How can an antibody grip a surface that mixes exposed aromatic rings, acidic side chains and bare loop backbone? Rings call for nonpolar cover, while charges and backbone need polar partners as they give up water. That is the problem posed by this site on NFATC2-interacting protein.

Target sequence: MRKSEPLQSVVDHMATHLGVSPSRILLLFGETELSPTATPRTLKLGVADIIDCVVLASSPEATETSQQLQLRVQGKEKHQTLQVSLSQDSPLKTLMSHYEEAMGLSGQKLSFFFDGTKLSGRELPADLGMESGDLIEVWG

Starting antibody Fv, heavy chain (HC) and light chain (LC): VH: QVQLVQSGAEVKKPGSSVKVSCKASGGSFGNGSVSWVRQAPGQGLEWMGGIIVEIGGANYAQKFQGRVTITADESSAYMELSSLRSEDTAVYYCATRDPYIFPTGLAYWGQGTLVTVSS VL: DIQMTQSPSTLSASVGDRVTITCRASQNIYSNLAWYQQKPGKAPNLLIYKASRLHTGVPSRFSGSGSGTEFTLTISSLQPDDLATYYCQQRYTKPTFGQGTKVEVK

Structure prediction before any mutation:
Amino acid sequence: MRKSEPLQSVVDHMATHLGVSPSRILLLFGETELSPTATPRTLKLGVADIIDCVVLASSPEATETSQQLQLRVQGKEKHQTLQVSLSQDSPLKTLMSHYEEAMGLSGQKLSFFFDGTKLSGRELPADLGMESGDLIEVWG
Amino acid sequence: QVQLVQSGAEVKKPGSSVKVSCKASGGSFGNGSVSWVRQAPGQGLEWMGGIIVEIGGANYAQKFQGRVTITADESSAYMELSSLRSEDTAVYYCATRDPYIFPTGLAYWGQGTLVTVSS
Amino acid sequence: DIQMTQSPSTLSASVGDRVTITCRASQNIYSNLAWYQQKPGKAPNLLIYKASRLHTGVPSRFSGSGSGTEFTLTISSLQPDDLATYYCQQRYTKPTFGQGTKVEVK
């Protein structure tokens, strides 16, 4: 990392590597929290210095707002459409289970897709950049 | 980097069918979807339908419901339009989203296939 | 189906001008809007997705804004390479395109 490059690049790299949102990454030097806008030069960091990376359980922004997303879950039939409220930090398995129960499809082998990509259920809406009004397609 | 290569131009008579192919250069669409969009001469873009490749689940614009069939395998997608009319003369495109960016629009497009319907 | 209406249909501007194209949806689509550029004889090219997010490799003079029913594509300083027809597309339901805006140079 270049000494003049903001620590945001480290945050972005670690977020990609760990499969989490950049907003869930906290950088520490000793006990001091480092700003993503700071640079190694302004913090007087050398190549031998160790920066700790902590993954927060939830995004500080999401926690502060307590935001619920309104997601659309759509099956093959018109009556198999449901709007689900879900926290940005709740695993999508919660939404999948809710949909299956609400539609009377528990025990069916259903697949859930976001923007054409299959969802495992372990994803968080925040990690996929989901927003209210987003569509999850269900296929059986 | 995904490149989409489509089948060549076709001339068809009214009442016939056409099947346009779309192949992912580099072997695979992955776990994505393929959309079909057409553009009549001098006109705008019109979404026809799309397919989730992994499961073969297709969805169609209401205008084309009953006349269009979209199918796919791992590396190729197909759009078949039946009961052709002169107003179906258009360039037909296949397109896919970016595999790493959620959610995107149609990031990668084939070169287009001109279908001319004339008697 | 959700109707997308672009304005203007045709726009003439000089190199260096700030260009603004508007897209209106017939109902709330949240931020489910994409913008495309199409040059004559070529396939469309994705510029903006999710109303405001710049696709990889697109010049930074392009930007998108808006949510709900009103959306704007802005070119901060028009370049000769930006001569094209621009389309918006809602992706909230079965996708539909606006009718297009042709940008010409004076």

Numbering runs sequentially along each chain, and residues without an HC or LC label belong to the target. All structures and changes in binding are computed predictions, not measurements.

At the start, HC I52 and HC I55 cover F113 and W139, while HC R97 and LC R91 pair with D115. LC K50 and LC R53 meet D134 and E131.

## Trial 1

Q: HC G32 and HC S33 only graze G116. How does HC G32->N + HC S33->E fare?

A: It underperforms the start by far in silico, yielding no reliable pose. A new acid near D115 could be repelled, but the two mutations cannot be judged separately.

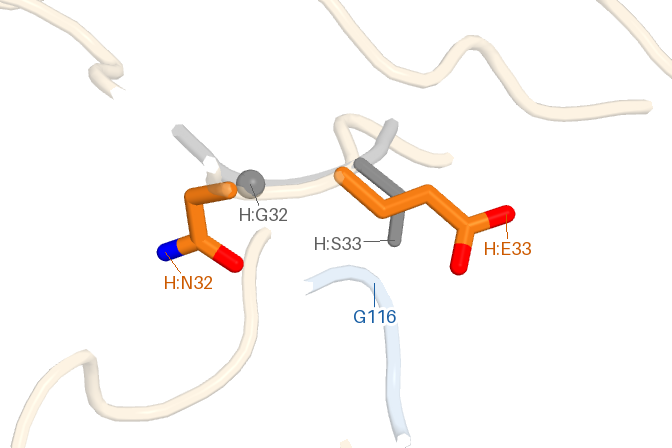
HC G32->N + HC S33->E near G116, with old side chains gray, new ones orange and target residues blue. Each close-up shows one of several predicted models, with close polar atoms joined by dashes; only those that persist from model to model count as bonds in the text.

## Trial 2

Q: What happens when HC S33->I alone replaces that lightly touching serine?

A: The variant outperforms the start in silico and is kept. The isoleucine rests against D115 and G116, and HC G32 gains a backbone hydrogen bond to G116. Better filling beside this loop probably outweighs losing the salt bridge from HC E54 to K118.

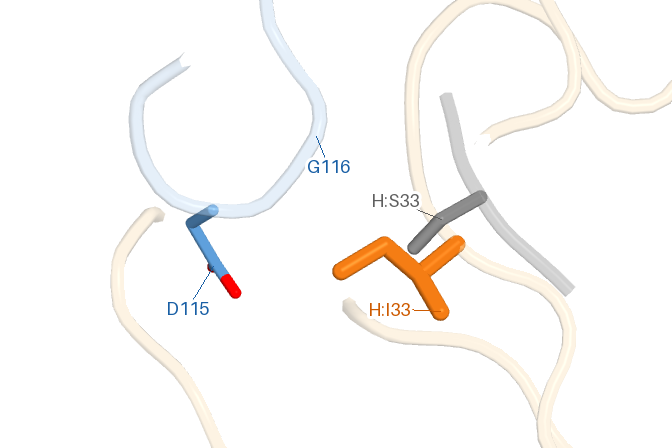
HC S33->I with D115 and G116.

## Trial 3

Q: LC Y30 lies against S132 and G133, and LC S31 brushes E131. What does LC Y30->W + LC S31->N do?

A: Together they outperform the best design so far in silico, and both carry forward. The larger ring also reaches Q70, the asparagine hydrogen-bonds to E131, and LC N32 bonds to the G133 backbone. Broader cover and added polar pairing may both contribute.

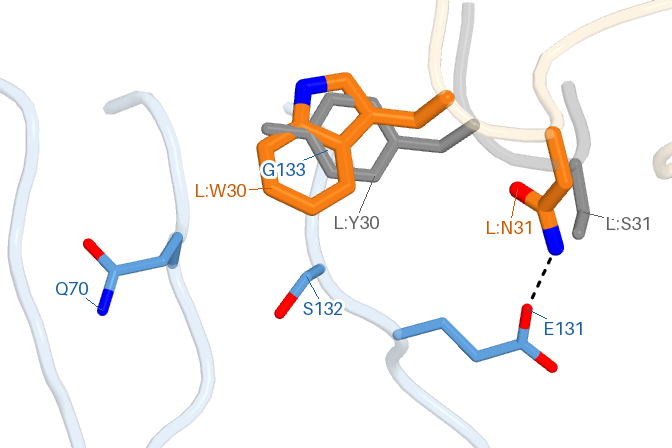
LC Y30->W + LC S31->N with Q70, E131, S132 and G133.

## Trial 4

Q: HC G57 makes glancing contact with W139. What follows from HC G57->P?

A: In silico it underperforms badly, with no dependable placement on the target. Proline may forbid a backbone shape that glycine allows.

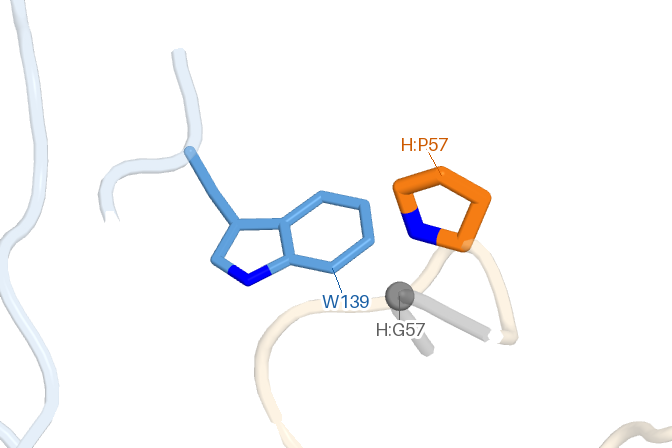
HC G57->P near W139, with the variant laid onto the earlier design's pose.

## Trial 5

Q: HC G57 skims W139, and LC T93 skims R72. How does HC G57->Q + LC T93->I compare?

A: The pair underperforms by a wide margin in silico. Glutamine meets W139, while isoleucine only grazes R72 and Q74. Despite polar gains elsewhere, hydrogen bonds from HC N59 to E137 and HC T104 to D115 disappear, suggesting a disturbed fit.

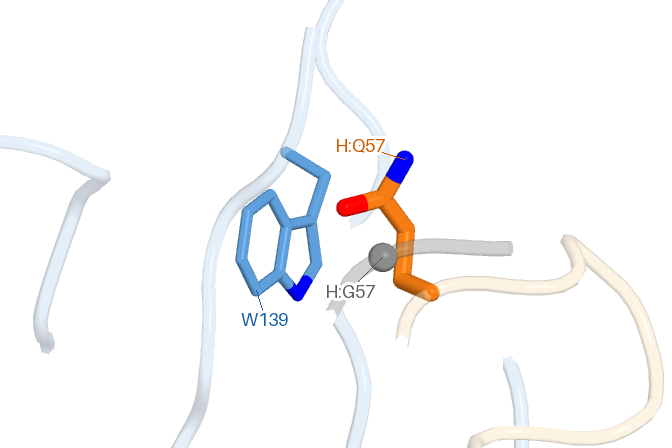
HC G57->Q beside W139.

## Trial 6

Q: HC I33 contacts D115 and G116, and LC N32 hydrogen-bonds to the G133 backbone. What comes of HC I33->Y + LC N32->F?

A: The result underperforms severely in silico, and no credible pose emerges. Either ring might be too bulky, and phenylalanine cannot make the asparagine's hydrogen bond.

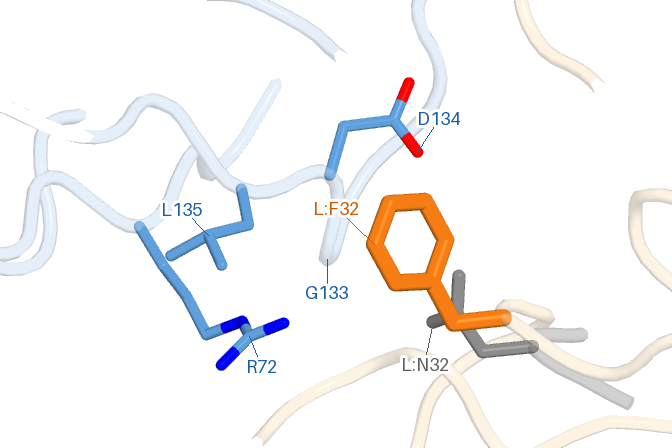
LC N32->F with R72, G133, D134 and L135.

## Trial 7

Q: HC E54 touches F113 and K118, while LC R91 now has little contact with D115. What is the effect of HC E54->L + LC R91->E?

A: This variant greatly underperforms in silico, leaving its pose uncertain. It removes an acid near K118 and adds one near D115, so either change could spoil the charge match.

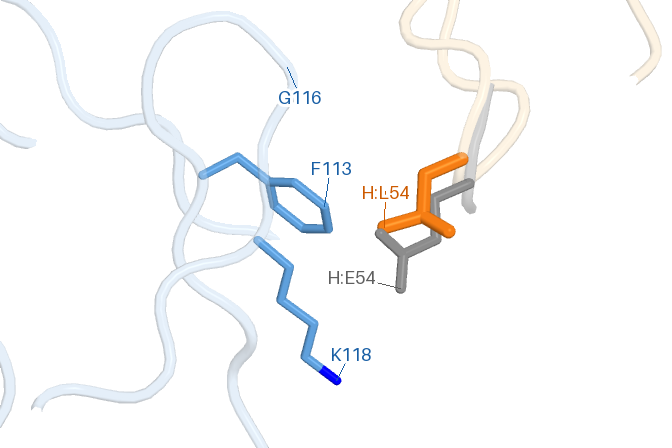
HC E54->L with F113, G116 and K118.

## Trial 8

Q: HC P103 sits against F114 and D115. How does HC P103->G turn out?

A: Glycine outperforms proline in silico and joins the best design so far. Its backbone hydrogen-bonds to D115, while HC T104 gives up such a bond. Proline lacks a backbone NH, so gaining one, along with flexibility, may give a better-placed bond.

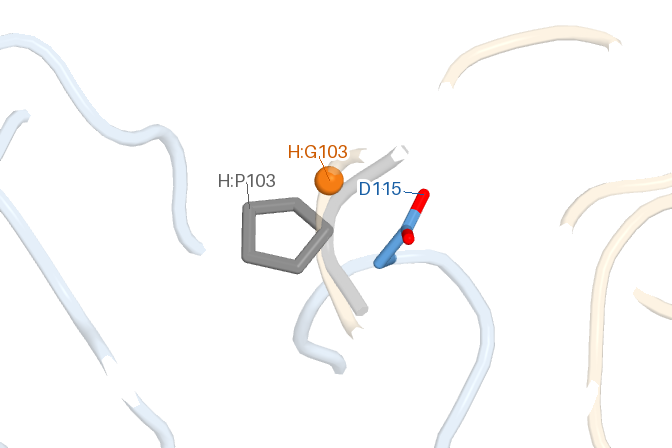
HC P103->G beside D115, with the old binder laid onto the new pose.

## Trial 9

Q: HC I52 covers F113, G116 and W139, which HC G57 also brushes. What results from HC I52->K + HC G57->Q?

A: The combination underperforms in silico. Both new residues touch W139 and lysine forms a salt bridge with E137, but HC position 52 leaves F113 and G116. Lost nonpolar cover, the glycine replacement or both could be responsible.

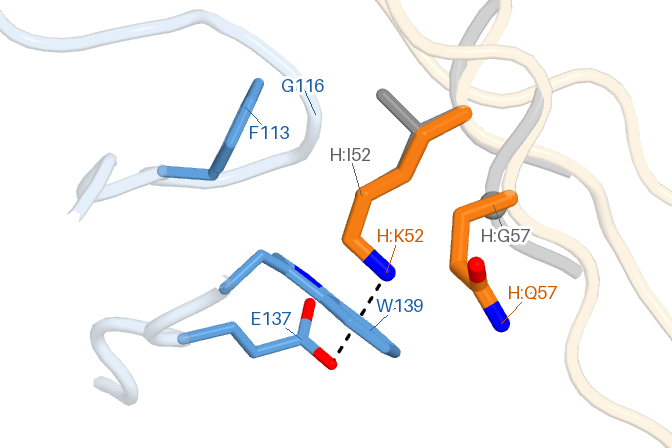
HC I52->K + HC G57->Q with F113, G116, E137 and W139, the old binder laid onto the new pose.

## Trial 10

Q: With HC G57 just reaching W139, how does HC G57->S perform?

A: Serine underperforms glycine in silico. It contacts W139, but HC N59 loses touch with that ring. Even a small side chain may crowd this spot or strain the loop.

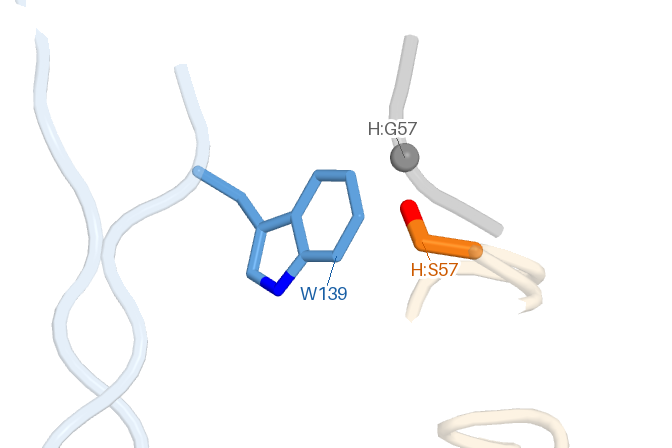
HC G57->S beside W139.

## Trial 11

Q: HC N59 rests against W139. What does HC N59->R bring?

A: It roughly matches the best design so far in silico and is not kept. Arginine retains W139 and adds a salt bridge to E137. The cost of stripping water from both charges may cancel the benefit.

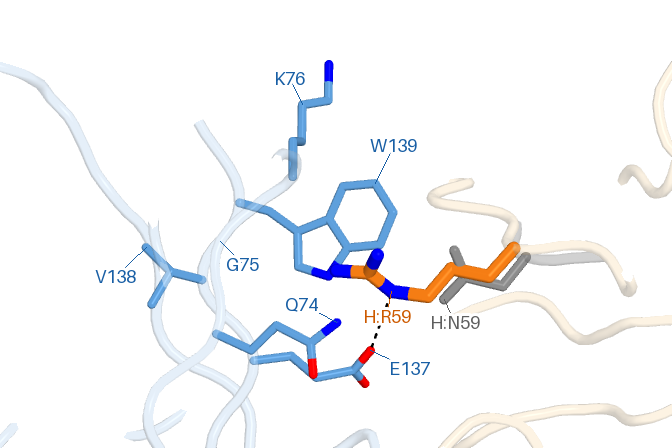
HC N59->R with Q74, G75, K76, E137, V138 and W139.

## Trial 12

Q: HC G57 grazes W139, and HC F102 spans F114, T117 and L128. Where does HC G57->A + HC F102->S land?

A: In silico, it underperforms heavily. Alanine meets W139, but serine retains only F114. Removing the ring likely uncovers a nonpolar patch, though the glycine replacement may share the cost.

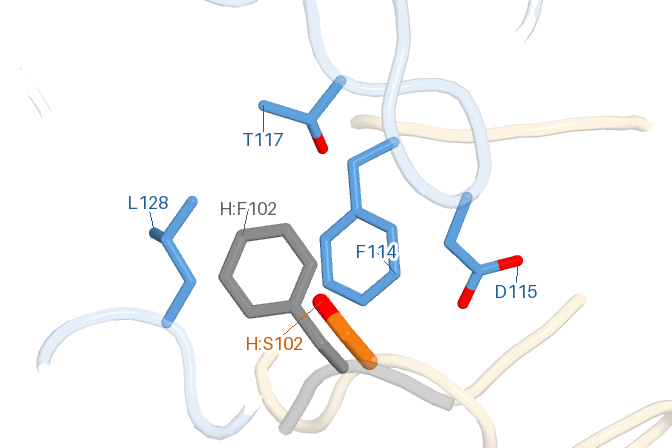
HC F102->S with F114, D115, T117 and L128.

## Trial 13

Q: HC I33 lies against D115 and G116, and LC W30 against Q70, S132 and G133. How does HC I33->A + LC W30->Y do?

A: The smaller pair underperforms in silico. Alanine only skims G116, and tyrosine misses Q70. Reduced coverage at either site is a plausible cause.

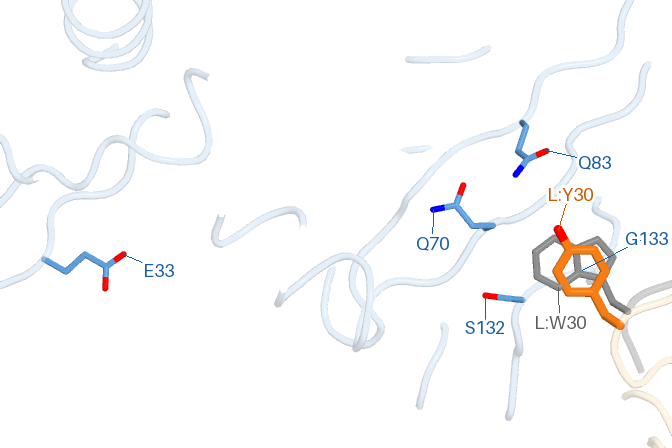
LC W30->Y with target residues E33, Q70, Q83, S132 and G133.

## Trial 14

Q: HC G32 shares a backbone hydrogen bond with G116, and HC N59 touches W139. What about HC G32->T + HC N59->H?

A: This pair outperforms the best design so far in silico and is kept. Histidine retains W139 and hydrogen-bonds to E137. Threonine loses the G116 bond, only brushing that residue and D115, but the HC N31 backbone now bonds to T117. Either new bond could help, and neither mutation is tested alone.

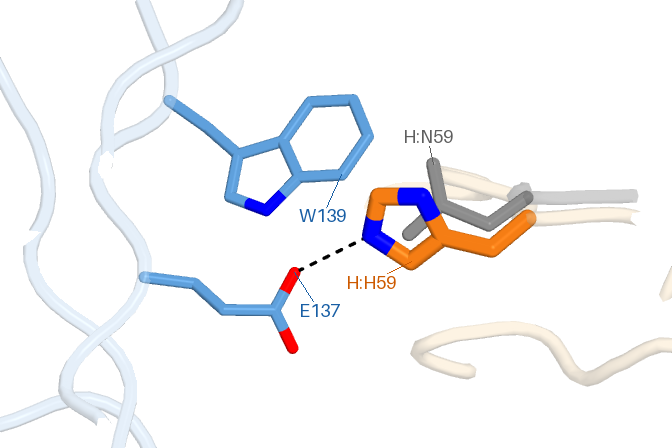
HC N59->H with E137 and W139.

## What the predictions favor

The best design overall comes from trial 14 and far outperforms the start in silico, with a confidently predicted interface. It carries HC G32->T + HC S33->I + HC N59->H + HC P103->G + LC Y30->W + LC S31->N.

Final sequences: VH: QVQLVQSGAEVKKPGSSVKVSCKASGGSFGNTIVSWVRQAPGQGLEWMGGIIVEIGGAHYAQKFQGRVTITADESSAYMELSSLRSEDTAVYYCATRDPYIFGTGLAYWGQGTLVTVSS VL: DIQMTQSPSTLSASVGDRVTITCRASQNIWNNLAWYQQKPGKAPNLLIYKASRLHTGVPSRFSGSGSGTEFTLTISSLQPDDLATYYCQQRYTKPTFGQGTKVEVK

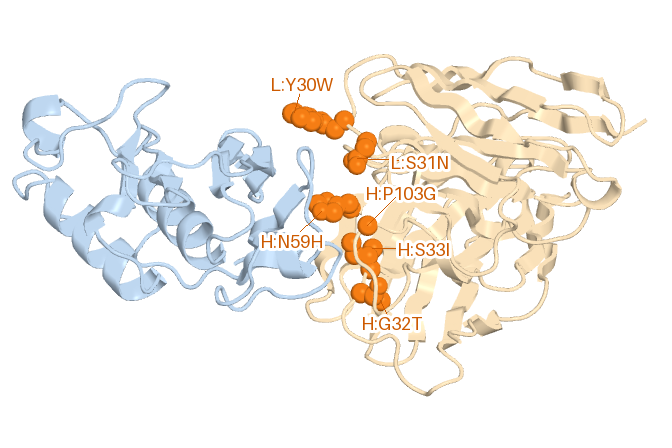
The final complex, with the target pale blue, the binder pale orange and side chains that differ from the start as orange spheres.

The predictions favor nonpolar cover: HC I52 and HC I55 over F113 and W139, HC F102 across F114, T117 and L128, and HC I33 beside D115 and G116. D115 also takes a salt bridge from HC R97 and a backbone hydrogen bond from HC G103.

Around G133, the favored design places a broad ring at LC W30, hydrogen-bonding amides at LC N31 and LC N32, and positive charges at LC K50 and LC R53. HC H59 serves both E137 and W139, although its share of the predicted gain is unresolved.

The clearest thing to avoid is replacing HC G57. Combined mutations also caution against acids near D115, bulky rings at HC 33 or LC 32, and shrinking the side chains that provide cover. An extra salt bridge alone does not guarantee stronger predicted binding.